User: The target is a protein adenylyltransferase.

Target sequence: MATEDISTRLAQLKPKLEQEYPISELGIFGSYARGEQQPDSDLDILVAFDKPVTLFDLVRLENELTEELGIEVDLVTKDSLKPRVESRVRDDLVML

Starting nanobody, numbered sequentially along the chain: QVQLVESGGGLVQAGGSLRLSCAASRSDIRIFSMGWYRQAPGKQRELVADILRSGSIYYADSVKGRFTIARDNAKNTAYLQMNSLKPEDTAVYYCNAILNHLGGEELWGQGTQVTVSS

Predicted complex (target, then binder):
């Protein structure tokens, strides 16, 4: 699936997700953002929340996105970034 | 707690090859983003390559085309294949693992020496 198609679909889902989760930022990074994804690549999504969430919330959101997009999703929370992954996010990020 | 153990370093002549391994204990490597750093004497530690949980890969410009990062989930091990080695690749190589949820966690190995003679 092309990066533009995923960005469009994720933007369409964003209002629904914002009603279910306290999402303040949502973006794509990694191979999909660079157009270097393979057919079995997972989608790297950066998410930020303006209120605390639980691990169960993260797993549920990740599964929901995977089902809606038809691609395995790996969520990365902005507040858990460590330097190496922060660099990758900074270099690649496509914000919605 | 989770430990990372590097192996595969050593002395090699220029143009040679080495394969570094990073084995994780007490945790599944699949939940981490894995990376390799190196630090030569008197220099800052620099990122060489990484592979995110998603499989997304990065290489530093200085090693592109010569080094390959991979992970073997069955062996719970990340690898750095280093080909066409140059004396400038001489450094201590460190394995790094990052878990990016619920406050995050970052782990480092002890390092393995790679020495490339001319």
């Amino acid at each position: 699936m092309a990066t533009e198609d995923i960005s469009t679909r994720l933007a369409q889902l964003k209002p629904k997700l914002e009603q279910e989760y306290p999402i303040s930022e949502l973006g794509i990074f990694g191979s999909y953002a660079r157009g270097e994804q393979q057919p079995d690549s997972d989608l790297d999504i950066l998410v930020a929340f303006d209120k605390p969430v639980t691990l169960f919330d993260l797993v549920r959101l990740e599964n929901e996105l995977t089902e809606e997009l038809g691609i395995e999703v790996d969520l990365v929370t902005k507040d858990s970034l460590k330097p190496r992954v922060e660099s990758r996010v900074r270099d690649d990020l496509v914000m919605l | 707690q989770v430990q990372l153990v590097e192996s595969g370093g050593g002395l090699v002549q220029a143009g040679g090859s080495l394969r570094l391994s990073c084995a994780a204990s007490r945790s599944d490597i699949r939940i981490f983003s894995m990376g390799w750093y190196r630090q030569a004497p008197g220099k800052q530690r620099e990122l060489v390559a990484d592979i995110l949980r998603s499989g997304s890969i990065y290489y530093a410009d200085s090693v592109k085309g010569r080094f390959t990062i991979a992970r073997d989930n069955a062996k719970n091990t990340a690898y750095l294949q280093m080909n066409s080695l140059k004396p400038e690749d001489t450094a201590v190589y460190y394995c790094n693992a990052i878990l990016n949820h619920l406050g995050g966690e970052e782990l480092w190995g002890q390092g393995t020496q790679v020495t490339v003679s001319s």

Model: All structures and binding effects here are computational calls, based on how a model judges the interface, and none is measured.

User: Are the binder swaps I98P, L102I and G104P predicted to reduce binding relative to the starting baseline?

Model: Yes, predicted binding drops. In the baseline's CDR3, Ile98 rests against target Lys82, Arg84 and Val85, Leu102 meets target Leu55, and Gly104 grazes the surface. The mutant has no reliable pose. Two prolines may restrict the loop too much, though no swap can be singled out.

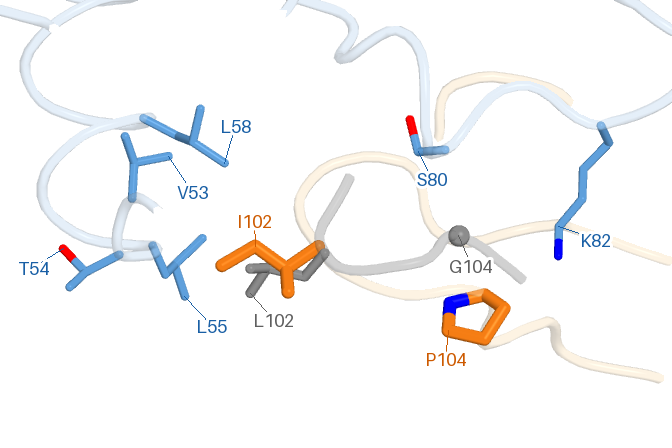
L102I and G104P near target Leu55, Ser80 and Lys82, with old side chains gray, new ones orange and target residues blue. Throughout, dashed lines are the polar contacts of just the one model drawn; the text counts only contacts that most of the models share.

User: Claim: the D50P, S54T, I57F mutant is predicted to bind better than the baseline. Agree or disagree?

Model: Disagree; it is predicted to bind worse. In CDR2, Asp50 forms salt bridges with target Arg84 and Arg88, Ser54 hydrogen-bonds to target Asp42, Asp44 and Asp74, and the Ile57 backbone bonds to target Arg34. The model cannot place the mutant confidently, but proline has no charge to offer the arginines, which may contribute.

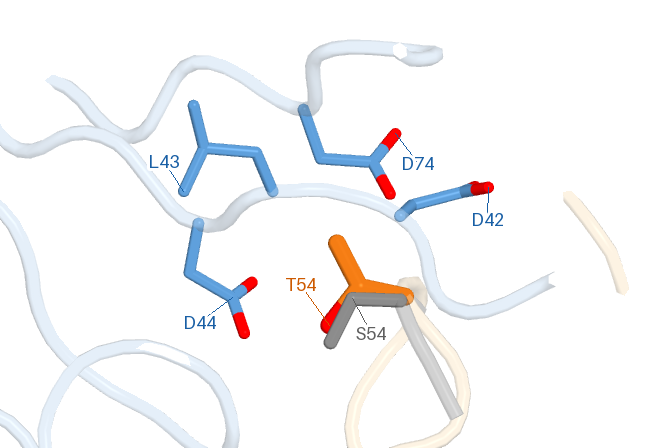
S54T overlaid on the baseline pose, beside target Asp42, Asp44 and Asp74.

User: Would G35N, L102R and G104S count as affinity-maturing in the model?

Model: No, predicted affinity erodes sharply, and no dependable pose emerges. Binder Gly35, in CDR1, just brushes target Arg84, while Gly104 skims target Ser80 and Lys82. Side chains there might crowd the interface, and Arg102 would bring a charge toward hydrophobic target Leu55.

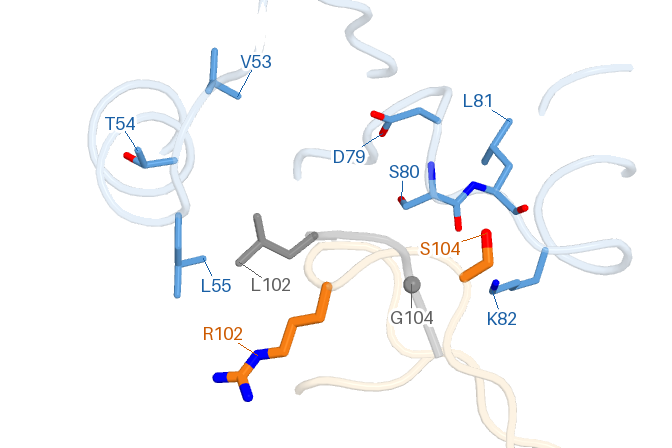
L102R and G104S on the baseline pose, near target Leu55, Ser80 and Lys82.

User: Which better describes the modelled G35W, H101R, L102A mutant: stronger than the baseline, or weaker?

Model: Much weaker, by prediction. Binder His101 has a backbone hydrogen bond to target Ser80, but the mutant's contacts are uncertain. Tryptophan may be too bulky for position 35, and alanine offers target Leu55 less surface than Leu102 does.

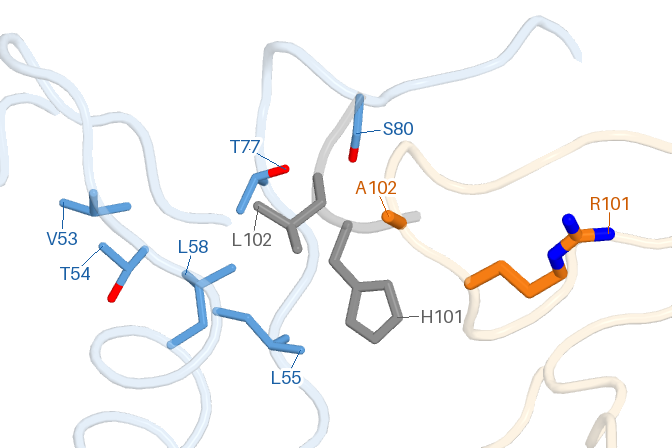
L102A and H101R superposed on the baseline pose, near target Leu55, Leu58 and Ser80.

User: Do S54M, L99N and H101L tend to improve or spoil predicted binding?

Model: They improve predicted binding, and this mutant becomes the baseline. Binder Met54 gives up serine's bonds to target Asp42 and Asp44, but lies along target Glu72, Val73 and Asp74 and keeps a backbone bond to Asp74. Leu101 trades the bond to target Ser80 for one to Thr77 and nestles against target Leu55, Leu58 and Leu75. Position 99 goes from no steady contact to grazing target Ser80. Burying more nonpolar surface plausibly helps, though the swaps share the credit.

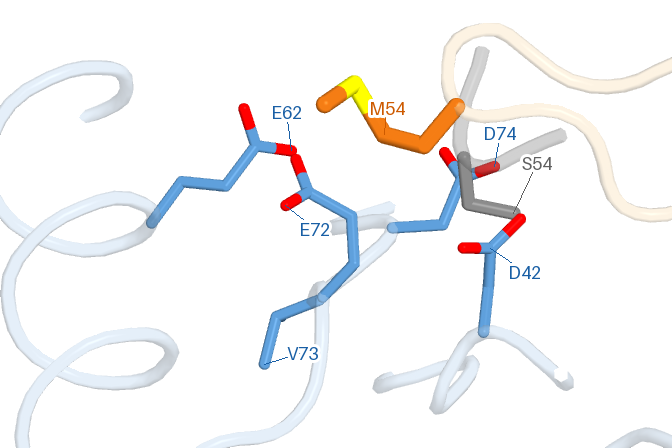
S54M beside target Glu72, Val73 and Asp74, with the old binder laid onto the new pose.

User: Do L52F, R53L and N99L reduce modelled binding?

Model: Yes, modelled binding falls steeply, leaving no trustworthy pose. Binder Leu52 sits against target Phe29, Asp74 and Arg88, where a ring might fit poorly. Arg53 forms a salt bridge with target Glu62, which leucine cannot do. N99L restores the original residue at a marginal contact.

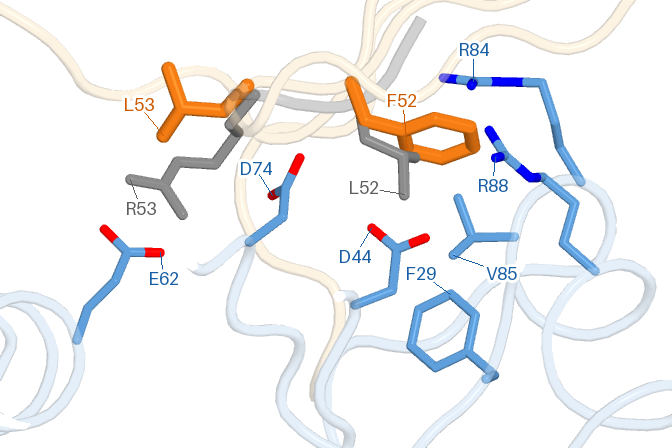
L52F and R53L placed on the baseline pose, near target Phe29, Glu62 and Asp74.

User: Claim: D50S, N96K and I98F together give a better predicted binder. Agree or disagree?

Model: Disagree; it is predicted to bind far worse. Binder Asp50, Asn96 and Ile98 all meet target Arg84, through a salt bridge, a hydrogen bond and packing, respectively. The new pose is unresolved, but removing an acid and adding lysine beside that arginine is likely unfavorable.

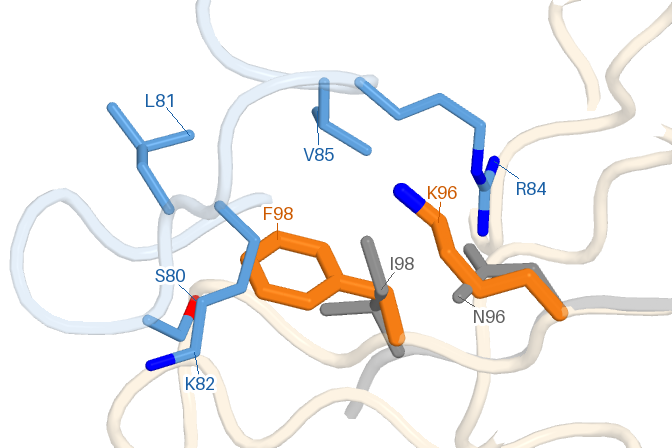
I98F and N96K overlaid on the baseline pose, near target Lys82, Arg84 and Val85.

User: Would S33T, N96Y and L101V be expected to mature affinity?

Model: No, they are expected to erode it, and the pose shifts. Binder positions 33 and 96 lose their hydrogen bonds to target Arg84, with Tyr96 leaning on target Pro83 instead. The shorter Val101 keeps target Leu55 and Leu58 and adds Thr54, but loses Leu75 and the Thr77 bond. Binder Asp50 also loses its salt bridge to target Arg88. The new contacts apparently fail to compensate.

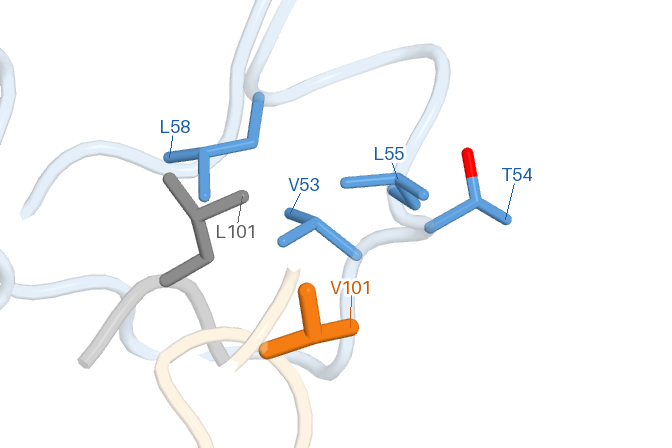
L101V near target Thr54, Leu55 and Leu58, with the old binder laid onto the new pose.

User: Is the N100L mutant predicted to be stronger or weaker than the baseline?

Model: A stronger binder, in the model, so it is the new baseline. Binder Asn100 lies against target Val76 and Val85 and hydrogen-bonds to Thr77 and Ser80. Leucine drops the Ser80 bonds, keeps the rest and adds target Leu81, while the binder's Gly103 backbone picks up Ser80. This lone swap suggests that the greasy patch suits leucine better than a polar amide.

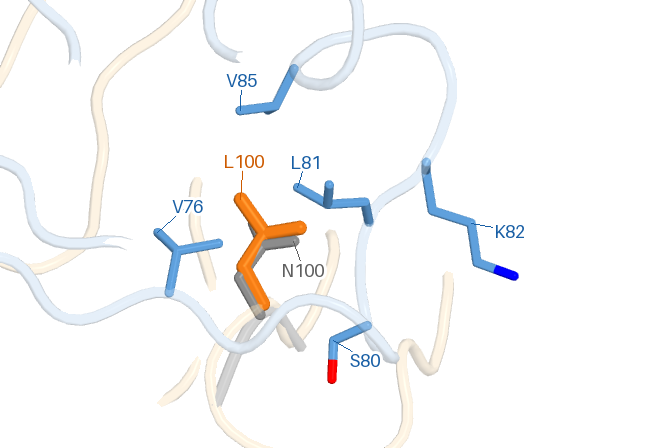
N100L among target Val76, Leu81 and Val85.

User: Are I57T, I98T and L102F expected to improve or spoil binding?

Model: They are expected to improve it, and all three carry into the baseline. Binder Phe102 keeps leucine's contacts with target Leu55 and Leu58 and extends to Thr54. Thr98 stays on target Lys82 but leaves Arg84, which now pairs with binder Glu106 and rests against framework Trp108. Thr57 loses a faint contact with target Arg88. Either the broader ring or the rearrangement around Arg84 could explain the gain.

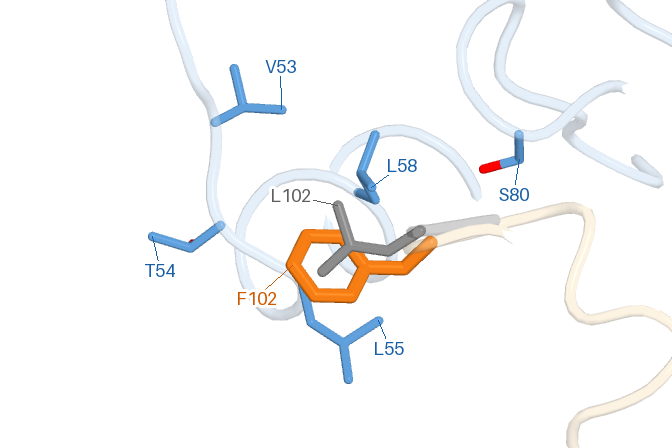
L102F against target Thr54, Leu55 and Leu58.

User: Do M54Y, L100V and E106Y reduce computed binding?

Model: Yes, computed binding drops heavily, and the model finds no convincing pose. Tyr106 cannot replace binder Glu106's salt bridge to target Arg84. Valine may underfill Leu100's place by target Val76 and Leu81, and tyrosine may adapt less well than Met54 to target Glu72 and Asp74.

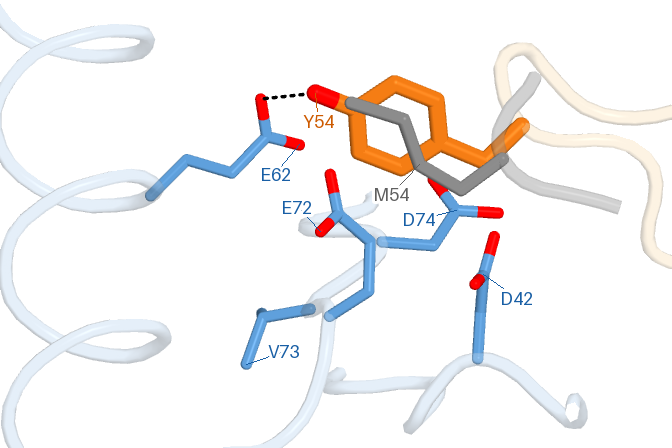
M54Y near target Glu72, Val73 and Asp74.

User: Claim: the Y58L, N99S, L100Y mutant beats the baseline in predicted binding. Agree or disagree?

Model: Disagree; its predicted binding is much worse. Y58L removes the binder ring that lies against target Arg88, while N99S alters only a glancing contact. Tyrosine could be too large for Leu100's spot by target Val76 and Leu81, but without a reliable pose that remains a guess.

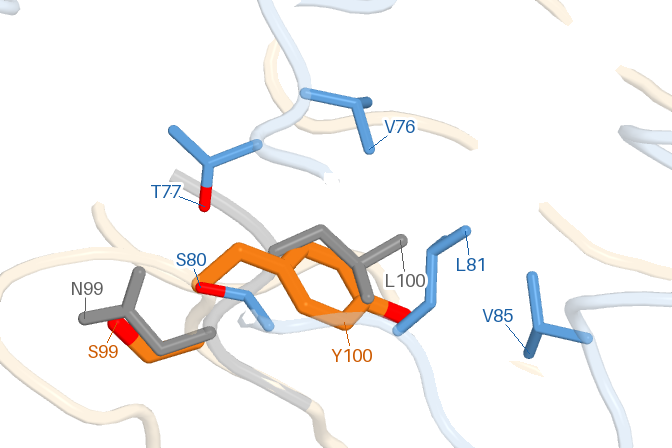
L100Y and N99S set on the baseline pose, near target Val76, Ser80 and Leu81.

User: Would the model consider M54R, N99Q and L101D affinity-maturing?

Model: No, modelled affinity erodes badly, with the pose left uncertain. Asp101 would put a charge where binder Leu101 meets target Leu55, Leu58 and Leu75, which is probably costly. Arg54 might seem suited to target Glu72 and Asp74, but its effect cannot be separated from that of Asp101 or the peripheral Gln99.

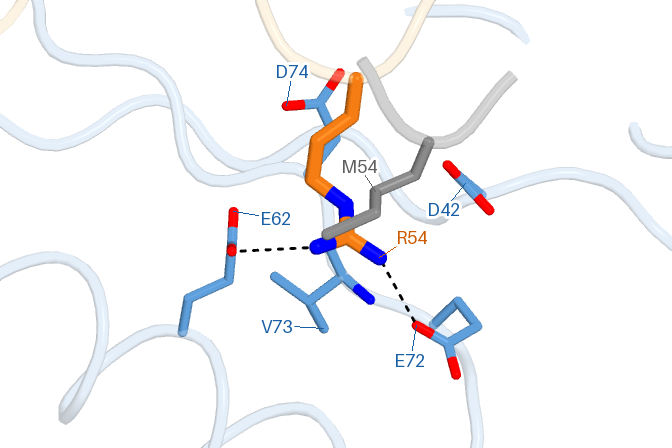
M54R beside target Glu72, Val73 and Asp74.

User: Which fits the prediction for T98E: a stronger binder than the baseline, or a weaker one?

Model: It is predicted to be weaker. Binder Glu98 gains a salt bridge to target Arg84 but gives up threonine's packing against target Lys82, and binder Leu100 loses target Leu81. With binder Glu106 already serving Arg84, another acid may add too little to repay the lost packing.

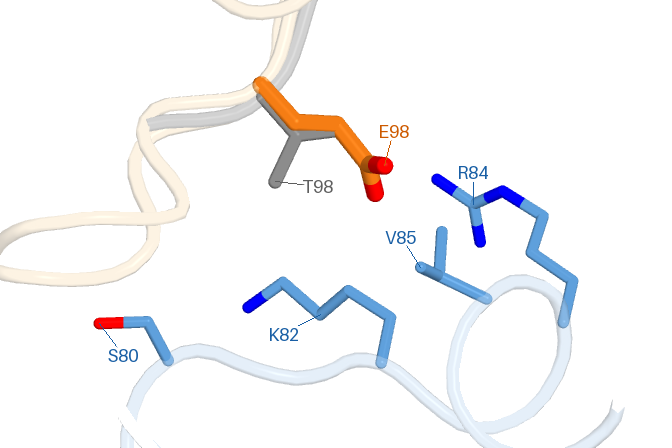
T98E near target Lys82 and Arg84.

User: Do M54S, L101R and F102L tend to help or hurt binding in the predictions?

Model: They hurt predicted binding severely. Binder Ser54 regains target Asp42 and Asp44 but leaves Glu72, and Leu102 loses target Thr54. Arg101 abandons target Leu55, Leu58 and Leu75 for a salt bridge with Glu62, while binder Arg53 loses its own bridge to that residue. Polar contacts seem a poor exchange for this packing, though the blame cannot be divided.

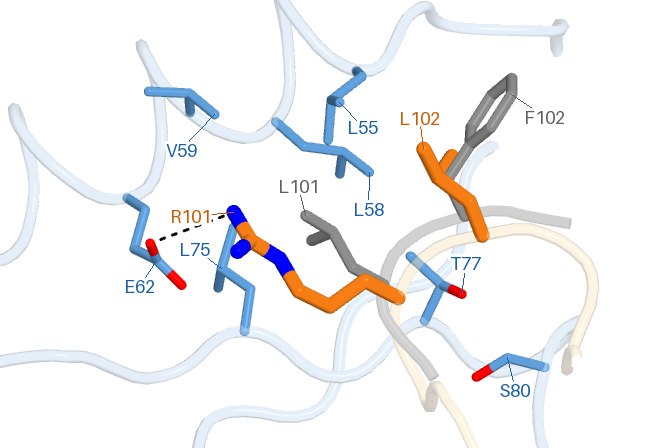
L101R and F102L near target Leu55, Leu58, Glu62 and Leu75.

User: Is L52R predicted to reduce binding?

Model: Yes, the prediction is weaker binding. Binder Arg52 forms salt bridges with target Asp44 and Asp74 but loses leucine's contact with target Phe29. Binder Ser56 also moves its side-chain hydrogen bond from target Asp44 to Asp42. Exposed salt bridges compete with water, so they may be worth less than the nonpolar contact.

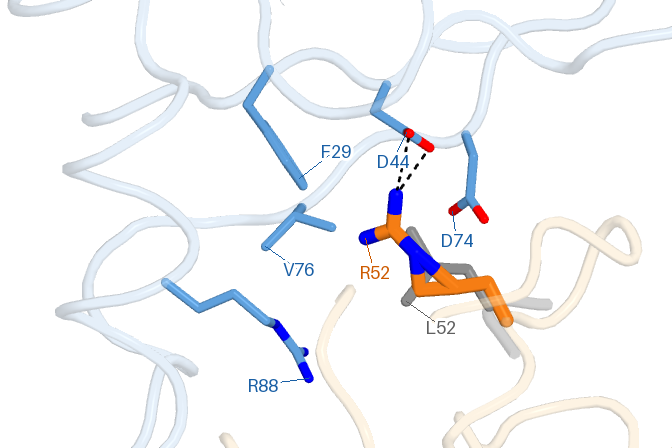
L52R near target Phe29, Asp44 and Asp74.

User: Claim: S56T, G103R and G104D yield a better modelled binder. Agree or disagree?

Model: Disagree; modelled binding is far worse, and no credible pose appears. Binder Ser56 hydrogen-bonds to target Asp42 and Asp44, while the Gly103 and Gly104 backbones bond to target Ser80 and Lys82. Replacing the glycines may disrupt that close approach, and threonine's methyl could crowd the acids.

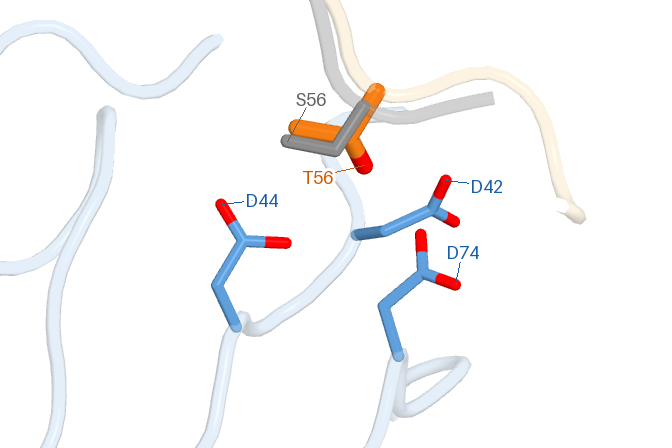
S56T laid onto the baseline pose, near target Asp42, Asp44 and Asp74.

User: Which design comes out best overall?

Model: The one carrying S54M, I57T, I98T, L99N, N100L, H101L and L102F. It has a confidently modelled interface and is predicted to bind far better than the start.

Final sequence: QVQLVESGGGLVQAGGSLRLSCAASRSDIRIFSMGWYRQAPGKQRELVADILRMGSTYYADSVKGRFTIARDNAKNTAYLQMNSLKPEDTAVYYCNATNLLFGGEELWGQGTQVTVSS

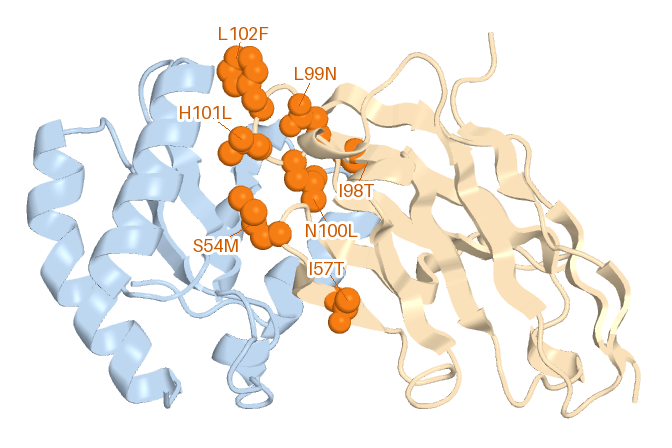
The final complex, with the target pale blue, the binder pale orange and side chains that differ from the start as orange spheres.

User: What does this target want from a binder?

Model: The predictions favor a hydrophobic CDR3 stretch: Leu100 against target Val76 and Leu81, Leu101 against target Leu55, Leu58 and Leu75, and Phe102 over target Thr54, Leu55 and Leu58. Backbone bonds to target Thr77, and from binder Gly103 and Gly104 to target Ser80 and Lys82, hold it in place.

In CDR2, they favor nonpolar Leu52 on target Phe29, flexible Met54 along target Glu72 and Asp74, and a small hydroxyl at 56 for target Asp44. Binder Asp50, Arg53 and Glu106 pair with target Arg88, Glu62 and Arg84, respectively. Aromatic binder residues also lie against those arginines: Tyr58 on Arg88, and Tyr37 and Trp108 on Arg84.

Above all, the predictions argue against trading packing for new salt bridges, as L52R and T98E each show alone. Charges at binder positions 100–102, replacements for glycines 35, 103 and 104, and loss of the existing charge pairs also look risky, although that caution rests on chemistry and on mutants with several swaps.